The nanobody covered a surface of human Connector enhancer of kinase suppressor of ras 1 formed by short helices and the loops between them. Leucines and a tryptophan gave this patch a hydrophobic middle, with an aspartate and several polar side chains around it.

Target sequence: GSSGSSGMEPVETWTPGKVATWLRGLDDSLQDYPFEDWQLPGKNLLQLCPQSLEALAVRSLGHQELILGGVEQLQALSSRLQTENSGPSSG

Starting nanobody: QVQLVESGGGLVQAGDSLRLSCAASGRTSSIIRMGWFRQAPGKERERVASILIVFDLIDYADSVKGRFTISRDNAKRTLYLQMNTLKPEDTAVYYCAALGPLGKWYWGQGTQVTVSS

Co-folded model of the target and the binder:
């Protein structure tokens, strides 16, 4: 709809471009990964685990912790947005 | 690195089907994404279809949706493109491509597909 003051759209609807931008913003140490070429939608961002990160050539444990920690925060925010923050805050 | 060899191209008539194969060898366990691209004479190379390996996520160019099917055989490290209901505008050199861990794309030599009207 047209109520654009709701904050963050559900992560599972994020485009691969939005996902890549979000990954780029986590930490400067991640800048050399080809996130844009992963073409990873938000639904699959939420499915990342150590094994899938290894398959995407993210082999540094520290880098995995940065990414997975970020994903956990997104999952927590998505849960709360589904239950509470759907009301308009006045445009 | 990664070596890619395409096969299965040829001359066919409009409405026919053709199946392309791409054999991958070398450091194939590091491939992040595989796909098919094509280039007609005088035109820029365009993506046809690709797969993100870890999740088997498939994407197609709008011009081929419903007619082409990409698939792969993990055991043989082979990528396929089934091309049905071929049209003259599908005429091109088709390239197999693979994305490596550092963002480098590896390309095959290409296989010619010609569709006569």
């Amino acid at each position: 709809g047209s109520s654009g003051s709701s904050g963050m759209e559900p992560v599972e609807t994020w485009t691969p471009g939005k996902v890549a931008t979000w990954l780029r913003g986590l930490d400067d140490s991640l800048q050399d990964y080809p996130f844009e070429d992963w073409q990873l939608p938000g639904k699959n961002l939420l499915q990342l685990c150590p094994q899938s990160l290894e398959a995407l050539a993210v082999r540094s444990l520290g880098h995995q912790e940065l990414i997975l920690g970020g994903v956990e925060q997104l999952q927590a925010l998505s849960s709360r947005l589904q239950t509470e923050n759907s009301g308009p805050s006045s445009g | 690195q990664v070596q890619l060899v395409e096969s299965g191209g040829g001359l066919v008539q409009a409405g026919d089907s053709l199946r392309l194969s791409c054999a991958a060898s070398g450091r194939t366990s590091s491939i992040i994404r595989m796909g098919w691209f094509r280039q007609a004479p005088g035109k820029e190379r365009e993506r046809v279809a690709s797969i993100l390996i870890v999740f088997d996520l498939i994407d197609y160019a709008d011009s081929v949706k419903g007619r082409f099917t990409i698939s792969r055989d993990n055991a043989k490290r082979t990528l396929y493109l089934q091309m049905n209901t071929l049209k003259p505008e599908d005429t091109a050199v088709y390239y197999c491509a693979a994305l490596g861990p550092l963002g480098k794309w590896y390309w095959g030599q290409g296989t010619q597909v010609t569709v006569s009207s």

Residues are numbered sequentially along each chain, without an antibody numbering scheme. Every structure and outcome here was computed, not measured, by comparing predicted interfaces. Each candidate was built on the best design so far, called the parent, and judged against it.

At the start, the binder's CDR2 supplied most of the packing, with Leu52 on the target's Trp38, Val54 on Ser52, Ala55 and Leu56, and Phe55 among Leu40, Asn44, Gln47 and Leu48. From CDR1, Ile32 lay against target Leu56 and Arg33 reached the stretch from Asp37 to Gln39. In CDR3, Leu99 rested on target Asp37.

The first candidate carried Leu57Gln in CDR2, where the leucine had packed against the target's Pro41. It ranked about level with the parent and was not kept. Glutamine still lay on Pro41, and small additions appeared elsewhere, including binder Phe55 against target Ser52. The position seemed to accept a polar side chain, presumably because the carbon stem of glutamine could cover the proline too.

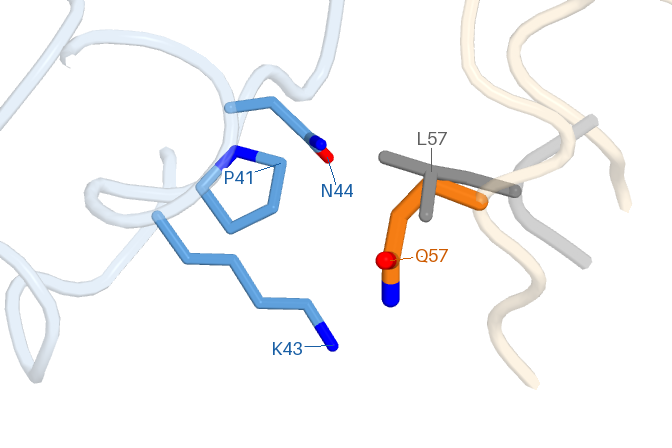
Leu57Gln beside target Pro41, Lys43 and Asn44, with the old side chain in gray, the new one in orange and target residues in blue. Each close-up shows one of several predicted models, with close polar atoms joined by dashes; a bond that most other predictions lack is treated as absent in the text.

Arg33His and Leu52Met came together. The arginine had hydrogen-bonded to the backbone of target Asp37 and Trp38 and leaned on Gln39, while the leucine had packed on Trp38. The pair was predicted to weaken binding and was dropped. Histidine preserved the backbone bonds and added packing on Trp38, whereas methionine left Trp38 for target Leu40 and Leu56. The flexible methionine may have fitted less snugly, but neither mutation was tested alone.

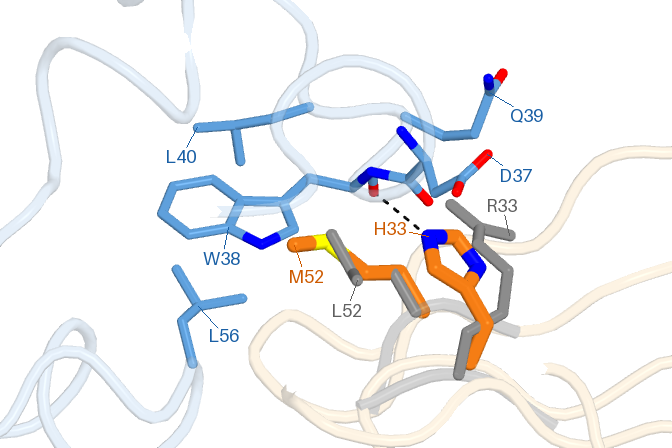
Arg33His and Leu52Met with target Asp37, Trp38, Gln39, Leu40 and Leu56.

In CDR3, Trp105Tyr replaced a tryptophan that only grazed the target's Asp37. Predicted binding was essentially unchanged, and the parent stayed. Tyrosine was just as marginal a neighbor to the aspartate, so exchanging one aromatic ring for another apparently gave that charge nothing new.

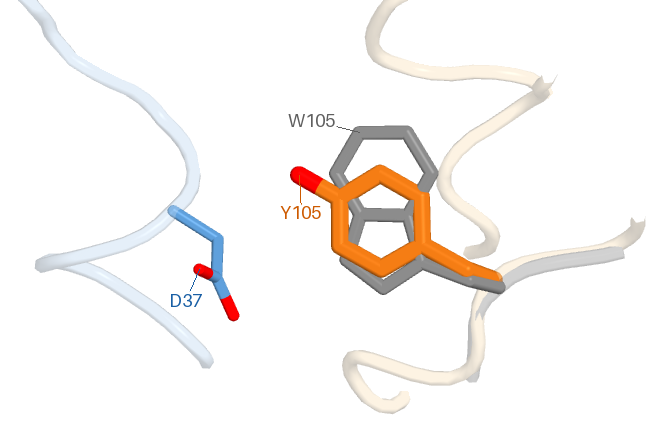
Trp105Tyr near target Asp37.

Leu99Asp changed the CDR3 leucine that rested on the same target aspartate. By the model, this candidate was far less likely to bind, and it was discarded. No reliable pose emerged, so its contacts could not be read. A likely explanation was that it removed nonpolar packing while setting a negative charge against Asp37.

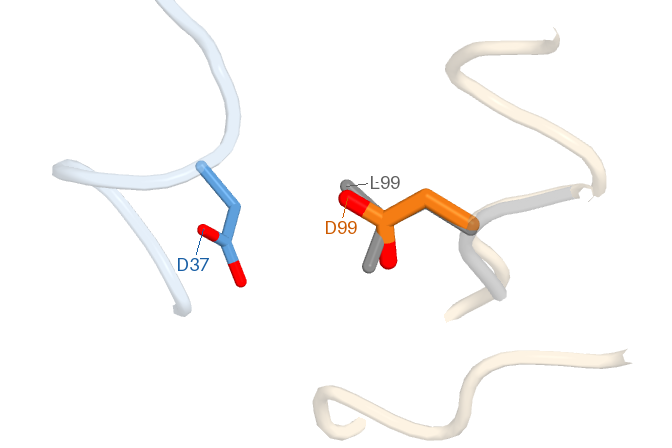
Leu99Asp laid onto the parent's pose, next to target Asp37.

The next candidate combined Arg33Ser, Ile58Pro and Trp105Lys. Arg33 had held the backbone of target Asp37 and Trp38 and touched Gln39, Ile58 had no consistent contact, and Trp105 had brushed Asp37. The combination ranked higher and became the parent.

Lys105 formed a salt bridge with Asp37, and binder Leu52 gained packing on target Leu40 and Leu56. Ser33 gave up the arginine's hydrogen bonds and scarcely reached Asp37, while Pro58 stayed off the target. Charge pairing was an appealing explanation, given that tyrosine at 105 had changed nothing, but the three mutations could not be credited separately.

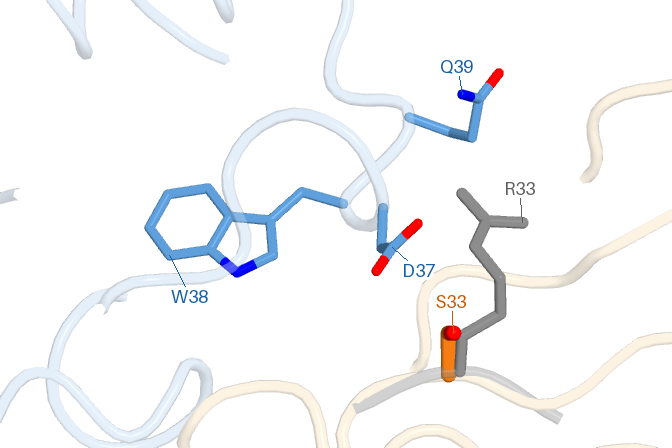
Arg33Ser with target Asp37, Trp38 and Gln39.

Gly103Tyr put a large ring on a CDR3 glycine that had made only glancing contact with the target's Pro34. It was predicted to diminish binding sharply and was not kept. The tyrosine packed on target Tyr33, Pro34 and Ala57 and hydrogen-bonded to the backbone of Leu56 and Ala57, and binder Leu57 picked up Asn44. However, binder Leu99 lost its contact with Asp37, as did Pro101 with Ala57. Fitting the ring may have disturbed the rest of CDR3.

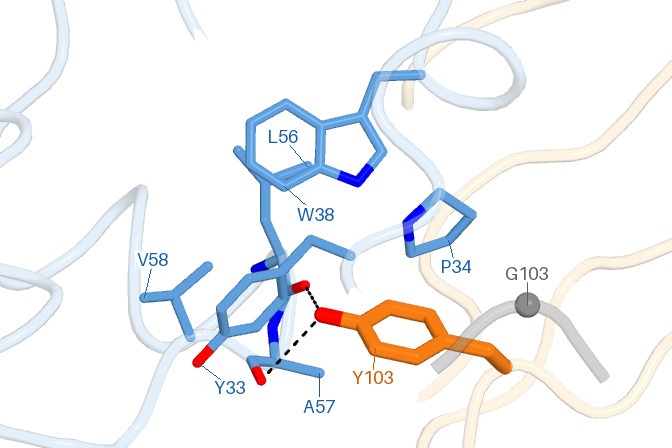
Gly103Tyr among target Tyr33, Pro34, Trp38, Leu56, Ala57 and Val58.

Leu57Gln was then tried on the current parent, whose leucine also lay on target Pro41. This time it was predicted to boost binding, and it was carried forward. Glutamine kept Pro41 and extended to target Asn44, a polar neighbor suited to its amide. Since the same mutation had been neutral earlier, its value appeared to depend on the surrounding sequence, perhaps on the adjacent binder Pro58.

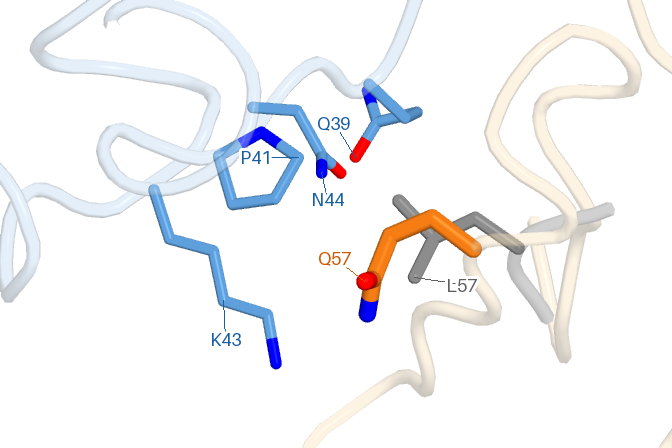
Leu57Gln with target Gln39, Pro41, Lys43 and Asn44.

Gly103Tyr was paired with Lys104Arg. The glycine had skimmed target Pro34, and the lysine had no regular partner on the target. This candidate ranked lower and was set aside. Tyr103 again packed on Tyr33, Pro34 and Ala57 and bonded to the backbone of Leu56 and Ala57, while Arg104 made no lasting contact. Binder Leu99 again came off Asp37, which may have contributed.

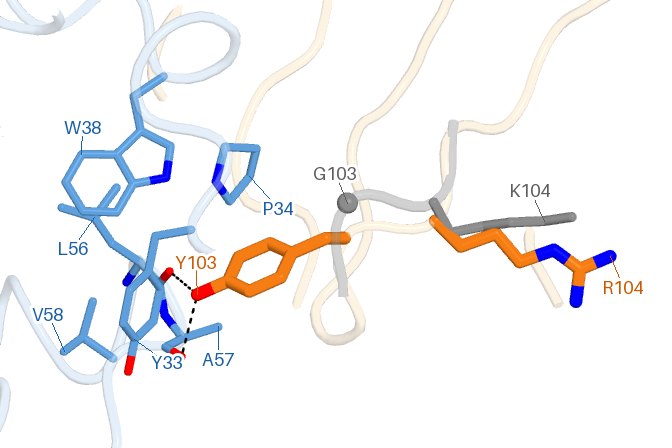
Gly103Tyr and Lys104Arg, with target Tyr33, Pro34, Trp38, Leu56, Ala57 and Val58.

Another candidate joined Gly103Tyr to Ser29Asp and Met34Ile in CDR1. Neither Ser29 nor Met34 had engaged the target, and Gly103 had only grazed Pro34. The model made it much less likely to bind, so the parent stood. The tyrosine took up the same contacts as before, and both new CDR1 residues remained away from the target. The contacts did not explain the drop.

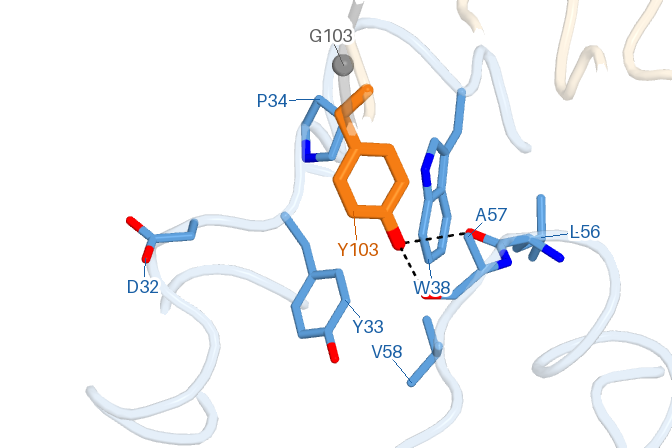
Gly103Tyr with target Asp32, Tyr33, Pro34, Trp38, Leu56, Ala57 and Val58.

Ser29Asp and Gly103Tyr were next combined with Leu102Tyr. Of the original residues, only the glycine had touched the target, lightly, at Pro34. The result ranked about the same as the parent and did not replace it. Tyr103 sat in its usual place, Asp29 and Tyr102 found no steady partners, and binder Gln57 gained a hydrogen bond to target Lys43. That bond may have offset a cost elsewhere.

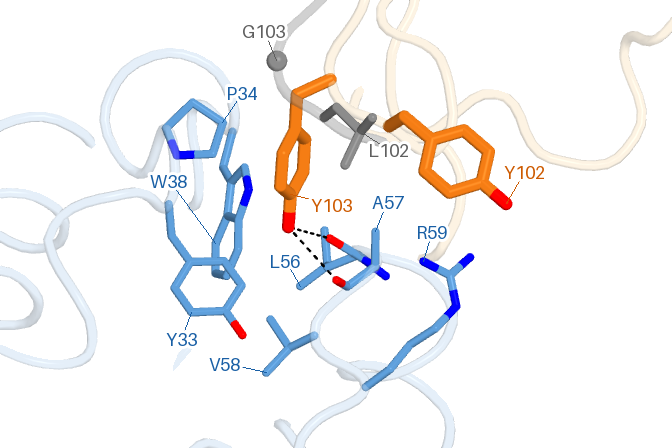
Gly103Tyr and Leu102Tyr, with target Tyr33, Pro34, Trp38, Leu56, Ala57, Val58 and Arg59.

A related set comprised Met34Ile, Leu102Tyr and Gly103Tyr, again replacing two residues without stable contacts and the glycine near target Pro34. It was predicted to weaken binding and was dropped. Tyr103 repeated its contacts, Ile34 and Tyr102 made none consistently, and binder Asp59 gained packing on target Pro16. Both candidates containing Met34Ile had lost ground, possibly because this position usually faces the nanobody's core, though it was never tested alone.

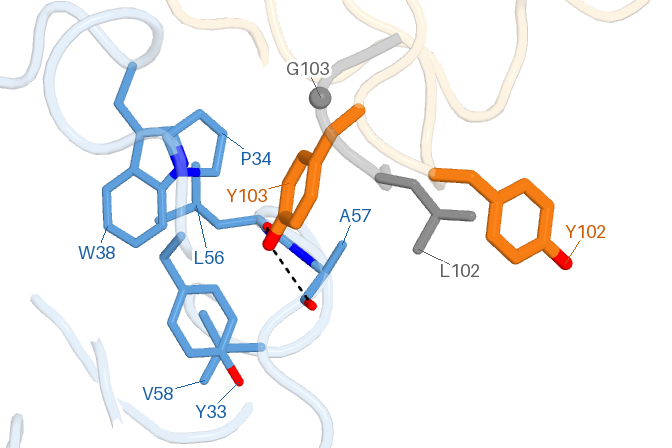
Gly103Tyr and Leu102Tyr beside target Tyr33, Pro34, Trp38, Leu56, Ala57 and Val58.

Leu52Phe, Leu99Tyr and Lys105Asp altered three contacting residues at once. Leu52 had packed on target Trp38 and Leu40, Leu99 had rested on Asp37, and Lys105 had formed the salt bridge to it. The candidate ranked far lower and was rejected. The model could not place it with confidence. Reversing the charge beside Asp37 was a plausible cause, as was crowding by either larger ring.

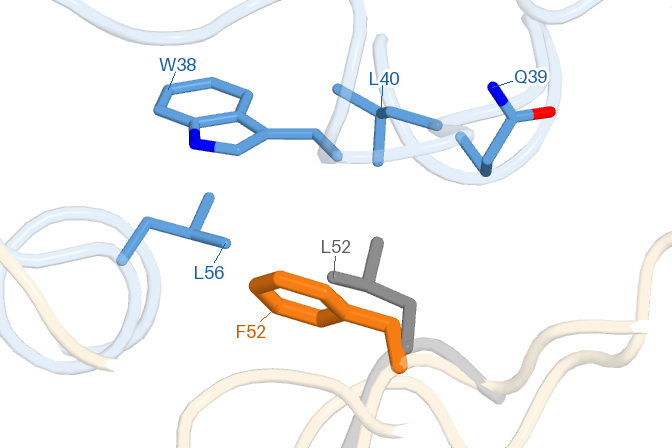
Leu52Phe laid onto the parent's pose, with target Trp38, Gln39, Leu40 and Leu56.

Gly103Tyr was then made alone on the Gln57 parent, where the glycine still just reached target Pro34. It was predicted to diminish binding and was not retained. The ring made its familiar contacts with Tyr33, Pro34, Leu56 and Ala57, with no evident loss elsewhere. The contacts therefore did not account for the result, although giving up glycine's backbone freedom might have strained the loop.

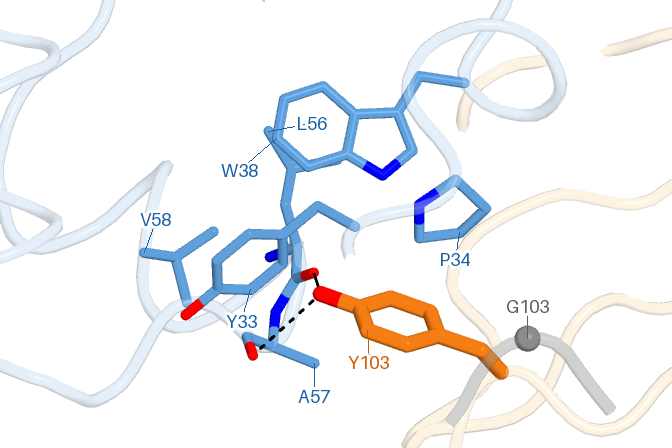
Gly103Tyr and the surrounding target Tyr33, Pro34, Trp38, Leu56, Ala57 and Val58.

Ile53Pro in CDR2 accompanied Gly103Tyr in the following candidate. The isoleucine had no steady contact with the target, and the glycine had skimmed Pro34. Together they were predicted to strengthen binding, and both entered the new parent.

Tyr103 made the same contacts as before and Pro53 made none, but other parts of the interface shifted. Binder Ser33 now packed on target Trp38 and hydrogen-bonded to its backbone. Framework Phe37 took over packing on target Gln39 from binder Arg47, which also lost its hydrogen bond there, and Val54 left target Leu56. Because the tyrosine alone had ranked lower on the same parent, the proline made the difference, perhaps by shaping CDR2 so that the nanobody sat differently. Whether it would have helped without the tyrosine was not tested.

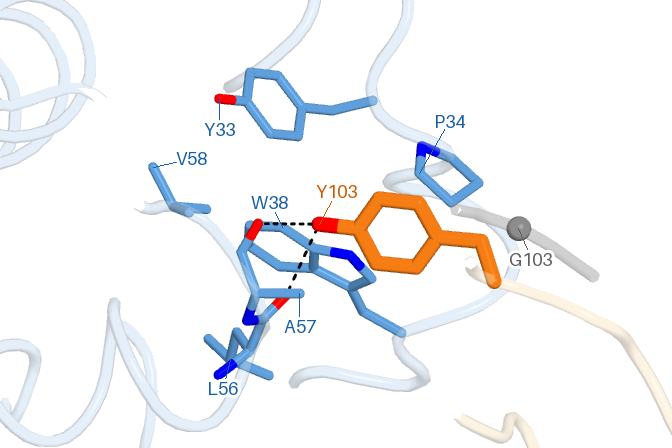
Gly103Tyr facing target Tyr33, Pro34, Trp38, Leu56, Ala57 and Val58.

Val54Asn changed the CDR2 valine that lay against the target's helical Ser52 and Ala55. Binding was predicted to weaken greatly, and the valine was kept. The candidate had no dependable pose. This spot probably needed a compact nonpolar group, since an amide pressed against the helix would shed water without necessarily finding hydrogen-bond partners.

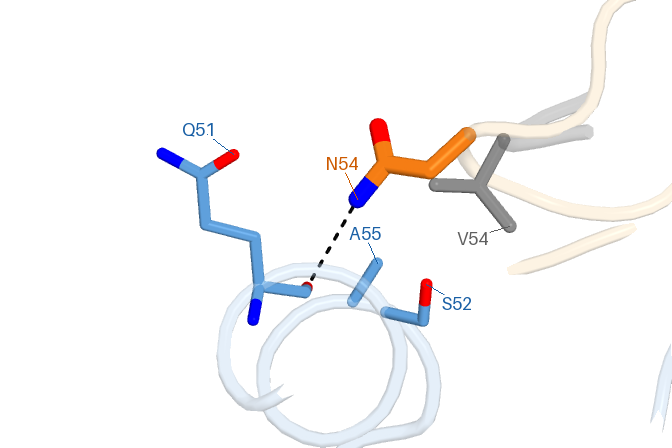
Val54Asn beside target Gln51, Ser52 and Ala55.

Ser33Asp, Phe55Met and Tyr103Gly were made together. Ser33 had engaged target Trp38, Phe55 had nestled among Leu40, Asn44, Gln47, Leu48 and Ser52, and Tyr103 had spanned Tyr33, Pro34, Leu56 and Ala57. By the model, the candidate was far less likely to bind, and it was discarded. Its placement was too uncertain to give contacts. It had lost two aromatic rings and gained an acid near target Asp37, and any of these changes could have been responsible.

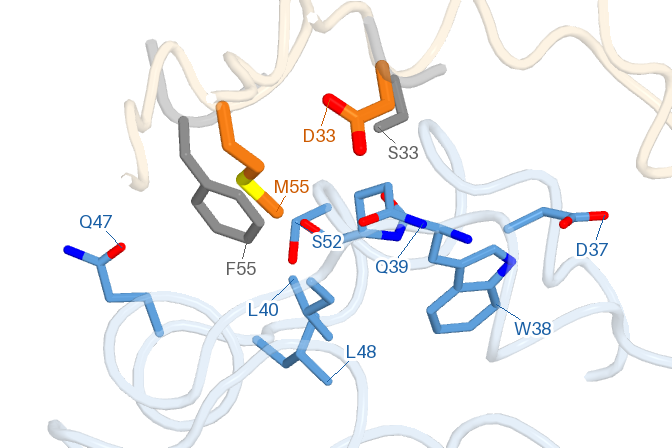
Phe55Met and Ser33Asp laid onto the parent's pose, with target Asp37, Trp38, Gln39, Leu40, Gln47, Leu48 and Ser52.

The best design overall carried Arg33Ser, Ile53Pro, Leu57Gln, Ile58Pro, Gly103Tyr and Trp105Lys. It ranked far higher than the starting nanobody, and its interface was predicted with confidence.

Final nanobody: QVQLVESGGGLVQAGDSLRLSCAASGRTSSIISMGWFRQAPGKERERVASILPVFDQPDYADSVKGRFTISRDNAKRTLYLQMNTLKPEDTAVYYCAALGPLYKKYWGQGTQVTVSS

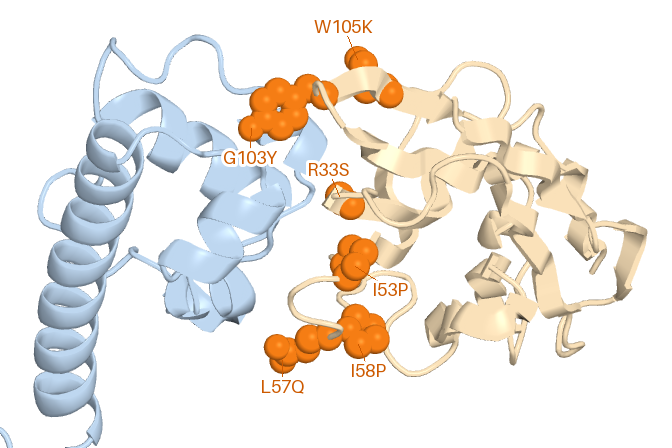
The final complex, with the target in pale blue, the binder in pale orange and side chains that differ from the start as orange spheres.

The predictions favored a nonpolar center on the binder: Leu52 against target Leu40, Val54 against Ser52 and Ala55, and Phe55 beside Leu40 and Leu48, with Ile32 on Leu56. Of these, only the valine was probed alone, and a polar replacement fared very badly. Near target Asp37 and Trp38, they favored leucine at binder position 99, a positive lysine at 105 and a small serine at 33. Every candidate with aspartate at one of those positions ranked far lower, though only Leu99Asp isolated the effect.

At the rim, the predictions favored polar partners. In the final model, binder Gln57 hydrogen-bonded to target Asn44, while the Pro58 backbone and a salt bridge from Asp59 engaged Lys43. Tyrosine at 103 suited the patch around target Tyr33, Pro34 and Ala57, but improved the ranking only alongside Pro53. The changes to avoid, on these predictions, were acids near Asp37, a polar amide at binder position 54, and a bulky ring at 103 without a supporting change elsewhere.